Side-chain changes in an antibody Fv against a bacterial plasmid stabilization protein

The target was a bacterial plasmid stabilization protein: MNSSENSTYKVQLLAQPRSYLKRVDRATQKRIATAIEAISANPVSGPNIKPLRGFTQKYRYRVGDIRIIYNVKIEERLIIIEVIGPRGDVYKK

The starting Fv, with heavy and light chains each numbered sequentially, was: VH: QVQLVQSGAEVKKPGASVKVSCKASGYTFTDYHMNWVRQAPGQGLEWMGEINPKKGTTYYDEKFQGRVTMTRDTSISTAYMELSRLRSDDTAVYYCARPYNKGTDSLAYWGQGTTVTVSS VL: DIQMTQSPSFLSASVGDRVTITCRASQSITSRLAWYQQKPEKAPKRLIYKASNLSSGVPSRFSGSGSGTEFTLTISSLQPEDFATYYCQQVFIKPDTFGQGTKLEIK

Modelled complex:
């Protein structure tokens, strides 16, 4: 096994995250990209990660005032980014 | 040695379907996603989608959603890509390709390609 | 979708030249970029992964650099076998889009 290409999770964005990234400025896009990279490397633990109560495989990652809500499909090694936005907005269902 | 061997060239009429096969050897087939990439004559590479051969789950580029079906037969370590309602601009070489490892999506291993010609 | 734009689309150079090809992403892809070489009538060959890591068996005259949105592939001293088309690909967020390619020809 070649450890220099260690596995990370593949990333898929749902419609809302794709639209959100189109609306925000370049600096914010870079911050979110860095956060998504961190999620894909360690999706279930870290200082910015909390599991969402009531969900088995859903988590929240914080980036300043921005929250990223995602689902982890461990067997598929896949992260699905479901919602991105300011903290006041992402918890509205 | 990792090898991906594809089915032979196909000539089709508009409106038909084509199914390209990709037989894998030299590794555990179900451990890696299989990717499909096409290249029209004189044009660049175009990512079409991928399949998880263990679960059979797929992800398709929106361009092909509704016309492409990716499947596999794990008993013979073979992946398939079927494209329906063919048009002349579907004329291309179709490649299967596998990433280097489970978490890296860059494509280290490629099939030899399958030429599909769609003409009236 | 993330768009990948290569430049130049076409490049003419001589054996021994230093050649630089660039790839720009429409949004940050961190360092999740690969470079491929393709010769006529052949499948692509991966040269570089994660922007700067040389694939096994690839000559050391090839190198990659960059992160975020701007990336380069450099051939330090062009050899006759390096005349080919080169593609970048982002592998950060599906779909895994390719650049349009750079055709490198002998002068």
């Amino acid at each position: 096994m070649n450890s220099s290409e260690n596995s990370t999770y593949k990333v898929q964005l749902l419609a809302q995250p794709r639209s959100y990234l189109k609306r925000v400025d370049r600096a914010t896009q870079k911050r979110i990209a860095t956060a998504i990279e961190a999620i894909s490397a360690n999706p279930v633990s870290g200082p910015n990660i909390k599991p969402l109560r009531g969900f088995t495989q859903k988590y929240r990652y914080r980036v300043g005032d921005i929250r990223i809500i995602y689902n982890v499909k461990i067997e598929e090694r896949l992260i699905i980014i479901e919602v991105i936005g300011p903290r006041g907005d992402v918890y509205k269902k | 040695q990792v090898q991906l061997v594809q089915s032979g060239a196909e000539v089709k009429k508009p409106g038909a379907s084509v199914k390209v096969s990709c037989k894998a050897s030299g590794y555990t087939f179900t451990d890696y996603h299989m990717n499909w990439v096409r290249q029209a004559p004189g044009q660049g590479l175009e990512w079409m989608g991928e399949i998880n051969p263990k679960k059979g789950t797929t992800y398709y580029d929106e361009k092909f959603q509704g016309r492409v079906t990716m499947t596999r037969d794990t008993s013979i370590s073979t992946a398939y890509m079927e494209l329906s309602r063919l048009r002349s601009d579907d004329t291309a070489v179709y490649y299967c390709a596998r990433p280097y490892n489970k978490g890296t999506d860059s494509l280290a291993y490629w099939g030899q390609g399958t030429t599909v010609t769609v003409s009236s | 979708d993330i768009q990948m734009t290569q430049s130049p689309s076409f490049l003419s150079a001589s054996v021994g030249d230093r050649v630089t090809i660039t790839c720009r992403a429409s949004q940050s892809i961190t360092s999740r970029l690969a470079w491929y070489q393709q010769k006529p009538e052949k499948a692509p060959k991966r040269l570089i992964y994660k922007a700067s890591n040389l694939s096994s068996g690839v000559p050391s005259r090839f190198s990659g650099s960059g992160s975020g949105t701007e990336f380069t592939l450099t051939i330090s001293s062009l050899q006759p076998e390096d005349f080919a088309t080169y593609y970048c690909q982002q592998v950060f967020i599906k779909p895994d889009t390719f650049g349009q390619g750079t055709k490198l020809e002998i002068k």

All structures and binding outcomes here were predicted by modelling, and none was measured.

The first mutant combined heavy Y59G, heavy Y100D and light F92A, and was predicted to be strongly deleterious. Heavy Tyr59 had rested against target Gln12, heavy Tyr100 against target Asn2 and Glu5, and light Phe92 against target Ala33, Ile36 and Glu37. Without these rings, no reliable complex could be modelled. Lost packing was a likely cause, though no single change could be blamed. The starting sequence remained the working design.

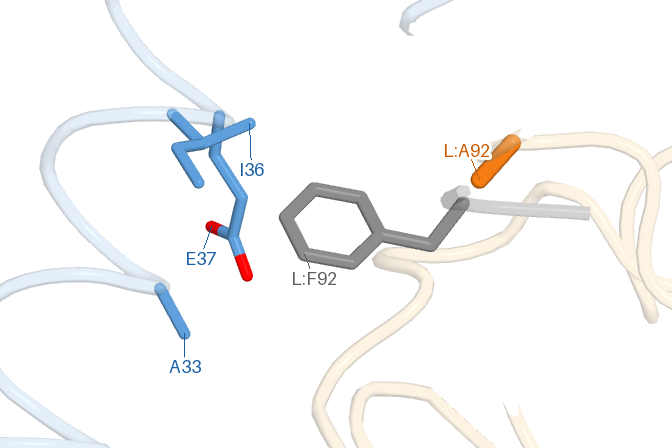
Light F92A, with the old side chain in gray, the new one in orange and target Ala33, Ile36 and Glu37 in blue. Throughout, dashed lines are the polar contacts of just the one model drawn; only those that persist from model to model count as bonds in the text.

Heavy H33Y, in CDR-H1, was predicted to be strongly beneficial. Histidine had only grazed target Glu76, and tyrosine lightly touched both it and target Leu78. Light Lys94 also gained packing against target Gln12. The larger ring may have filled the space better, although such faint contacts hardly explained so large a gain. The change entered the working design.

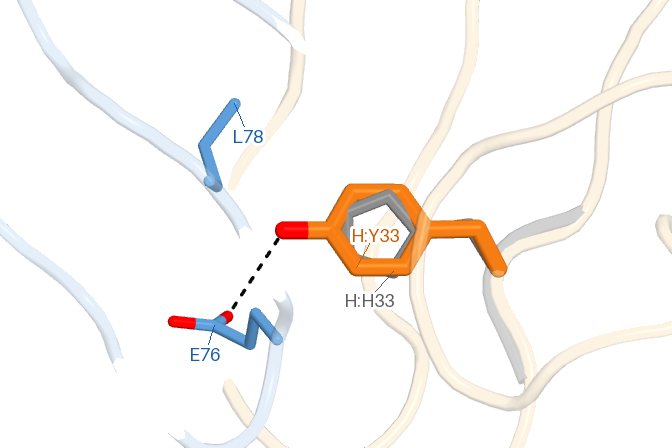
Heavy H33Y near target Glu76 and Leu78, with the old binder superposed on the new pose.

For heavy Y59L, heavy N101K and light F92E together, the prediction was strongly deleterious. In the working design, heavy Tyr59 hydrogen-bonded to target Arg18, heavy Asn101 bonded to the backbone of target Glu5, and light Phe92 packed against target Val11, Ile36 and Glu37. The mutant could not be placed with confidence. A carboxylate beside hydrophobic residues and another glutamate was a plausible problem, but was not tested alone.

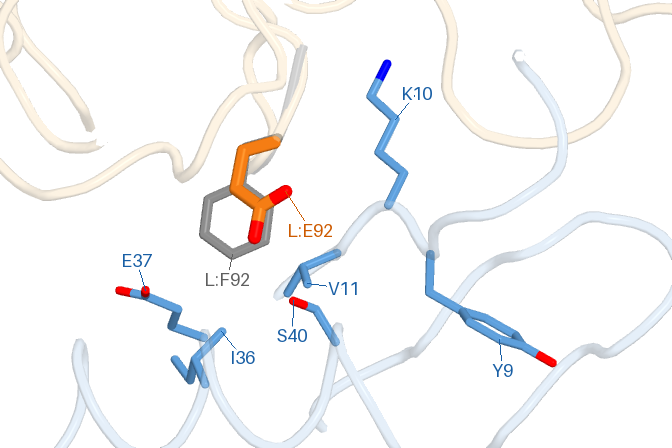
Light F92E superposed on the earlier pose, near target Val11, Ile36 and Glu37.

The framework change light Y49K was also predicted to be strongly deleterious. The tyrosine had lain against target Glu5. Lysine might in principle have paired with that acid, yet no dependable pose emerged, suggesting that a complementary charge was no substitute for the ring.

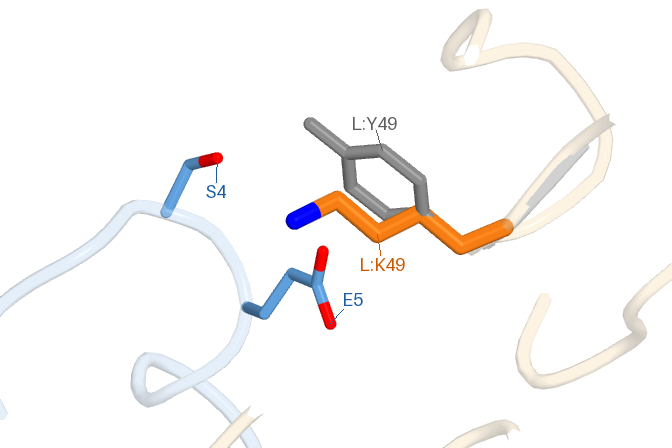
Light Y49K superposed on the earlier pose, beside target Ser4 and Glu5.

Light F92I, in CDR-L3, had a strongly deleterious predicted effect. Isoleucine kept the backbone hydrogen bond with target Val11 but lost the packing against target Val11, Ile36 and Glu37. Light Arg32 also lost its hydrogen bond to target Ser40. Hydrophobicity alone seemed insufficient here without the reach and flat face of phenylalanine.

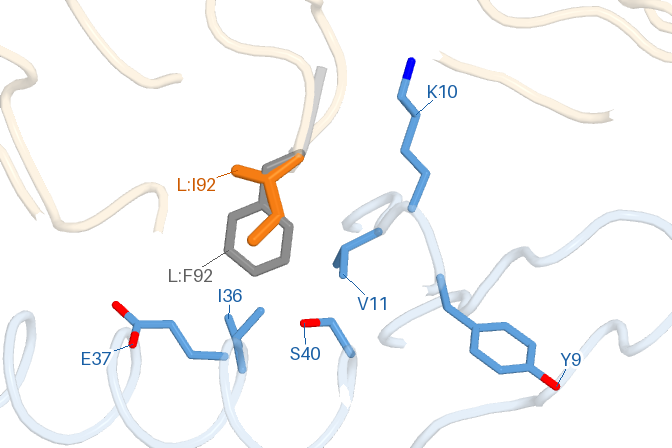
Light F92I among target Val11, Ile36, Glu37 and Ser40.

In the same loop, light K94L was predicted to be strongly beneficial. Lysine had packed against target Lys10 and Gln12 and hydrogen-bonded to the latter. Leucine retained only the backbone hydrogen bond with target Val11. Elsewhere, heavy Asn101 and Gly103 gained contacts with target Ser7, and light Ser28 with target Lys30. Removing a positive charge beside target Lys10 may have relieved repulsion. The working design now carried heavy H33Y and light K94L.

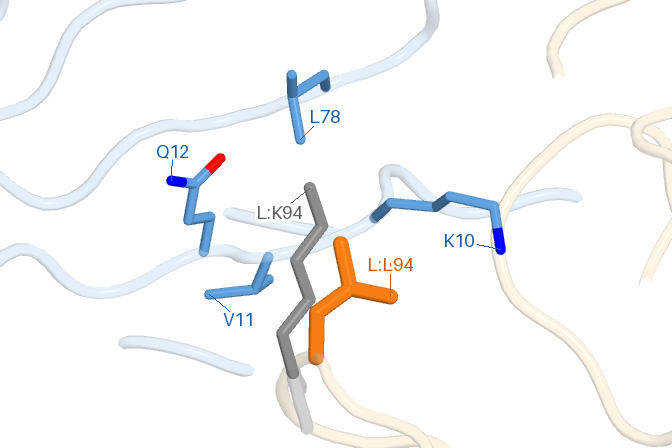
Light K94L beside target Lys10, Val11, Gln12 and Leu78.

Heavy K102P, in CDR-H3, was predicted to be neutral and was not kept. Both lysine and proline merely brushed target Ser7 and Arg77. Hydrogen bonds from heavy Gly103 to target Ser7 and from light Arg32 to target Thr8 disappeared at no evident net cost.

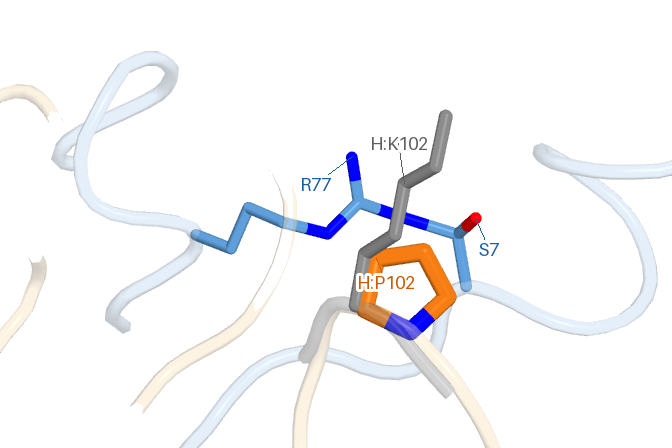
Heavy K102P near target Ser7 and Arg77.

Light I93W came out as strongly deleterious in the prediction. Isoleucine had packed against Val11 and Leu13 on a target strand, and tryptophan kept both while also reaching target Ile36. However, heavy Thr57 lost its hydrogen bond to target Glu76, and contacts with target Ser7 and Lys30 went too. The bulky indole may have gained local contact by disturbing the overall fit.

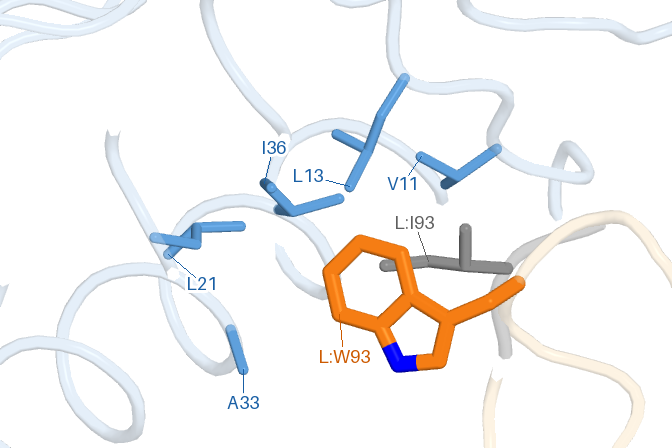
Light I93W among target Val11, Leu13, Leu21, Ala33 and Ile36.

Heavy G103D was predicted to be highly deleterious. The glycine backbone had hydrogen-bonded to target Ser7, whereas aspartate only skimmed target Ser7, Thr8 and Arg77, forming no salt bridge. Neighboring heavy Asn101 also lost its packing against target Ser7. The loop may have needed the small size or backbone freedom of glycine.

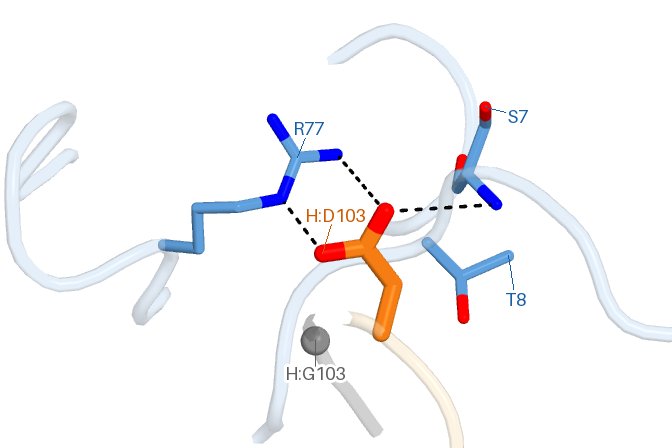
Heavy G103D near target Ser7, Thr8 and Arg77.

The prediction for heavy Y100L was neutral. Tyrosine had leaned on target Glu5, while leucine made no persistent contact. Nearby CDR-H3 contacts with target Glu5 and Ser7 were lost, and light Thr30 gained a hydrogen bond to target Glu37. This ring appeared dispensable, but the working design stayed as it was.

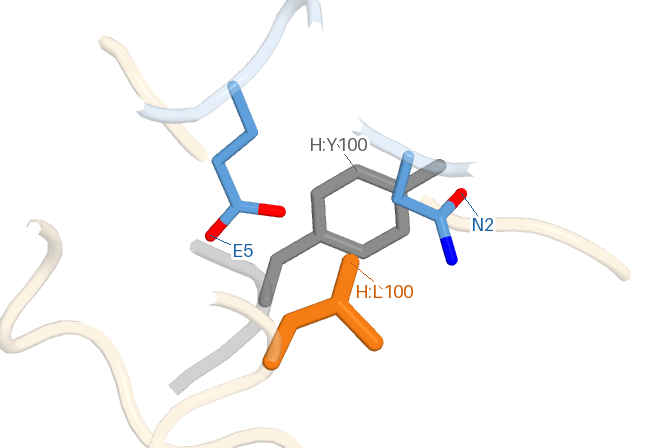
Heavy Y100L beside target Asn2 and Glu5.

A mutant carrying heavy E50G, heavy D105I and light Y49H was likewise predicted to be neutral. Glycine removed the salt bridge from heavy Glu50 to target Lys10, and histidine gave up the packing of light Tyr49 against target Glu5. Meanwhile, isoleucine replaced an aspartate close to the like-charged target Glu5 and packed against target Thr8 and Lys10. Gains and losses may have cancelled, and none of the changes was adopted.

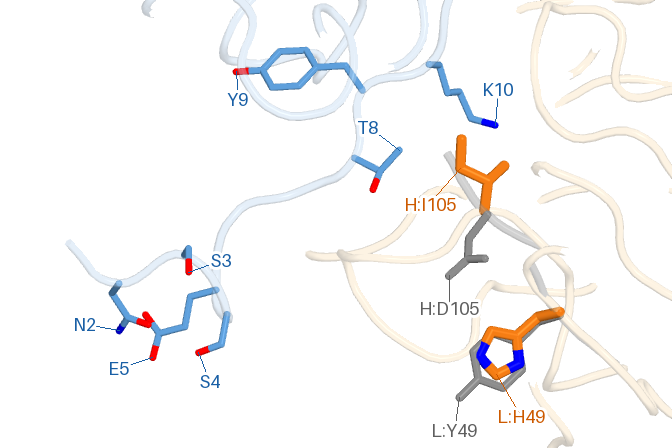
Heavy D105I and light Y49H, with target residues including Glu5, Thr8 and Lys10.

Heavy G103L was predicted to be strongly deleterious. Leucine packed against target Ser7 and Arg77 in place of glycine's backbone hydrogen bond, while heavy Asn101 lost its hold on target Glu5 and Ser7. A charged and a hydrophobic side chain had now both fared poorly, which pointed to loop shape as the constraint.

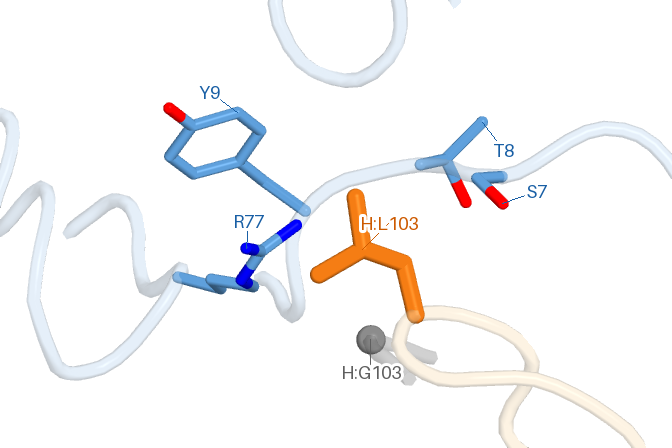
Heavy G103L near target Ser7, Thr8, Tyr9 and Arg77.

Combining heavy E50L, heavy D105S and light F92I gave a strongly deleterious prediction. Serine removed the like charge near target Glu5. Leucine gave up the salt bridge to target Lys10, although light Asp96 formed one instead. Isoleucine again failed to reproduce the phenylalanine's packing, here against target Ala33, Ile36 and Glu37. Light F92I had been damaging alone and might have sufficed, so the effects of the heavy changes remained unresolved.

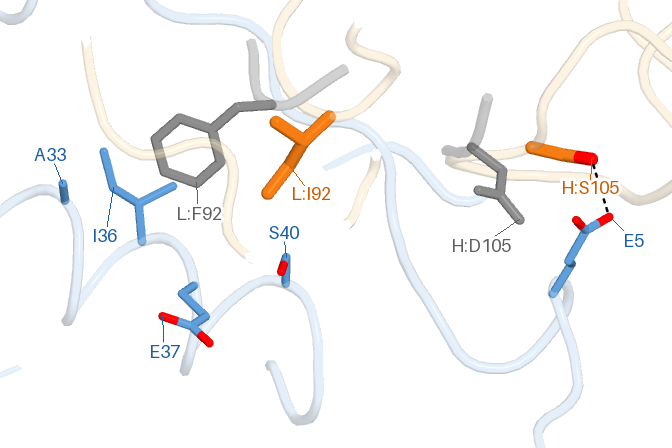
Light F92I and heavy D105S, with target Glu5, Ala33, Ile36, Glu37 and Ser40.

Heavy K102A was predicted to be highly deleterious. Like lysine, alanine made only glancing contact around target Ser7 and Arg77. The hydrogen bond from heavy Gly103 to target Ser7 was lost, but the neutral proline mutant had lost both that bond and the positive charge too. The contacts did not explain the difference.

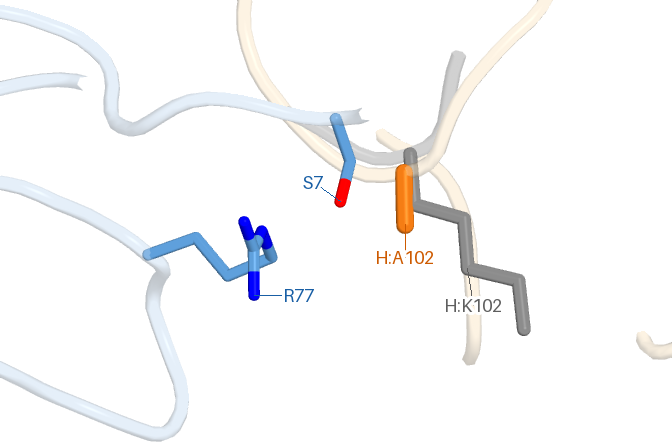
Heavy K102A near target Ser7 and Arg77.

At the same position, heavy K102Y also drew a strongly deleterious prediction. Tyrosine packed against target Arg77, which lysine had scarcely reached, but hydrogen bonds from heavy Thr57 to target Glu76 and from heavy Gly103 to target Ser7 vanished. With proline the only tolerated replacement, loop conformation may have mattered more than direct contact.

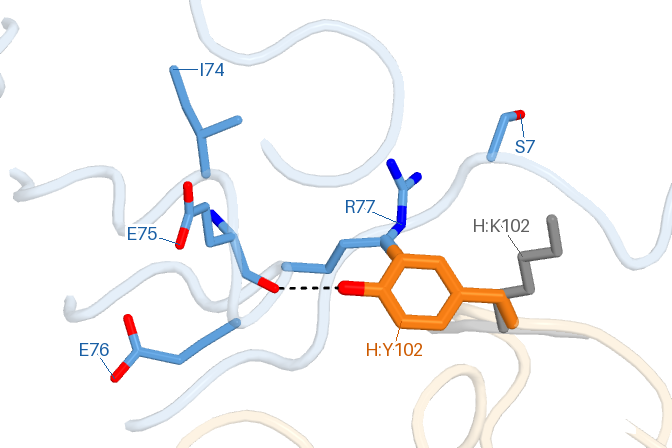
Heavy K102Y, with target residues including Ser7, Glu76 and Arg77.

Together, heavy N52F, heavy K55R and light R32K were predicted to be beneficial. In CDR-H2, phenylalanine packed against target Glu75 and Glu76, which asparagine had only grazed. Arginine packed against and formed salt bridges with both acids, whereas lysine had paired only with target Glu75. In CDR-L1, the new lysine gave up arginine's salt bridge to target Glu37 and hydrogen bonds to target Thr8 and Ser40, though light Thr30 gained a bond to that glutamate. Better coverage of the acidic pair plausibly outweighed these losses, but no change was isolated. All three joined the working design.

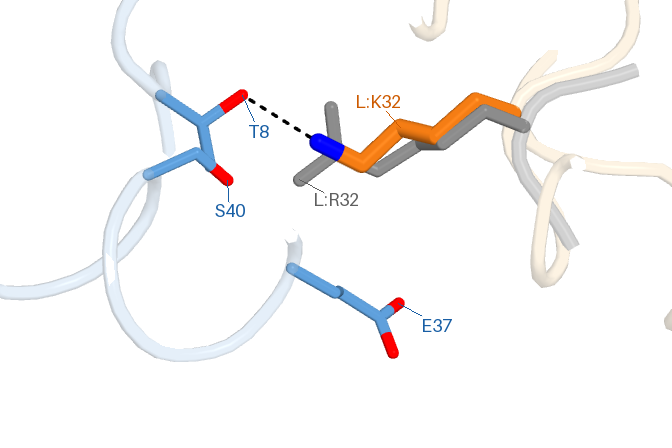
Light R32K near target Thr8, Glu37 and Ser40.

Heavy T104M was predicted to be neutral. Threonine had packed along target Thr8, Tyr9 and Lys10. Methionine instead lay against target Lys10 and Val11 and made a backbone hydrogen bond with target Thr8. One set of contacts apparently replaced another of similar worth, and the change was not kept.

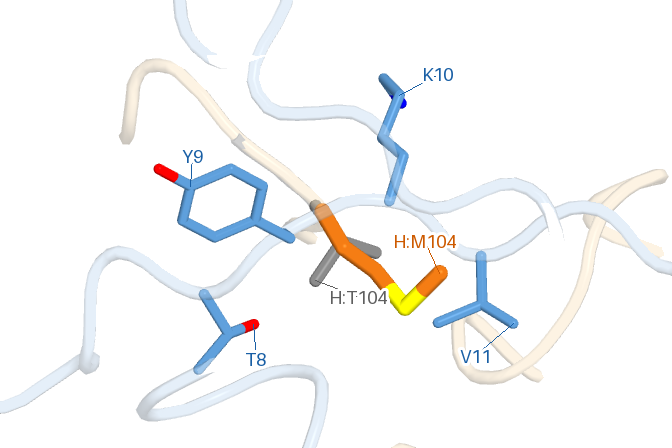
Heavy T104M along target Thr8, Tyr9, Lys10 and Val11.

The best design overall carried heavy H33Y, N52F and K55R with light R32K and K94L, a combination predicted to be strongly beneficial relative to the start. Its sequence was: VH: QVQLVQSGAEVKKPGASVKVSCKASGYTFTDYYMNWVRQAPGQGLEWMGEIFPKRGTTYYDEKFQGRVTMTRDTSISTAYMELSRLRSDDTAVYYCARPYNKGTDSLAYWGQGTTVTVSS VL: DIQMTQSPSFLSASVGDRVTITCRASQSITSKLAWYQQKPEKAPKRLIYKASNLSSGVPSRFSGSGSGTEFTLTISSLQPEDFATYYCQQVFILPDTFGQGTKLEIK

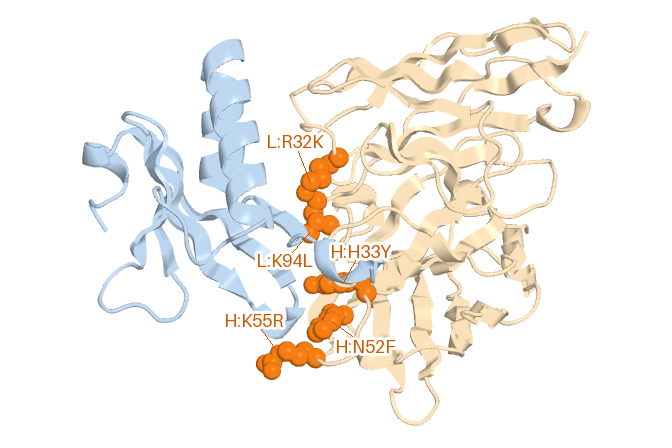
The whole final complex, with the target in pale blue, the binder in pale orange and the side chains that differ from the start as orange spheres.

The predictions favored a hydrophobic CDR-L3 spanning a strand and a helix of the target. This meant an aromatic light Phe92 against target Ala33, Ile36 and Glu37, a compact light Ile93 against target Val11 and Leu13, and an uncharged light Leu94 with its backbone paired to target Val11. Around target Glu75 and Glu76, they favored rings and positive charge, supplied by heavy Tyr33 and the jointly introduced heavy Phe52 and Arg55. Heavy Glu50 and Thr104 engaged target Lys10, although both were replaced in neutral mutants.

The predictions argued against removing the ring at light position 92, or placing tryptophan at light 93 or lysine at light 49 or 94. In CDR-H3, they preferred glycine at heavy 103, and lysine or proline over alanine or tyrosine at heavy 102. Added local packing often brought no predicted benefit when contacts elsewhere were lost.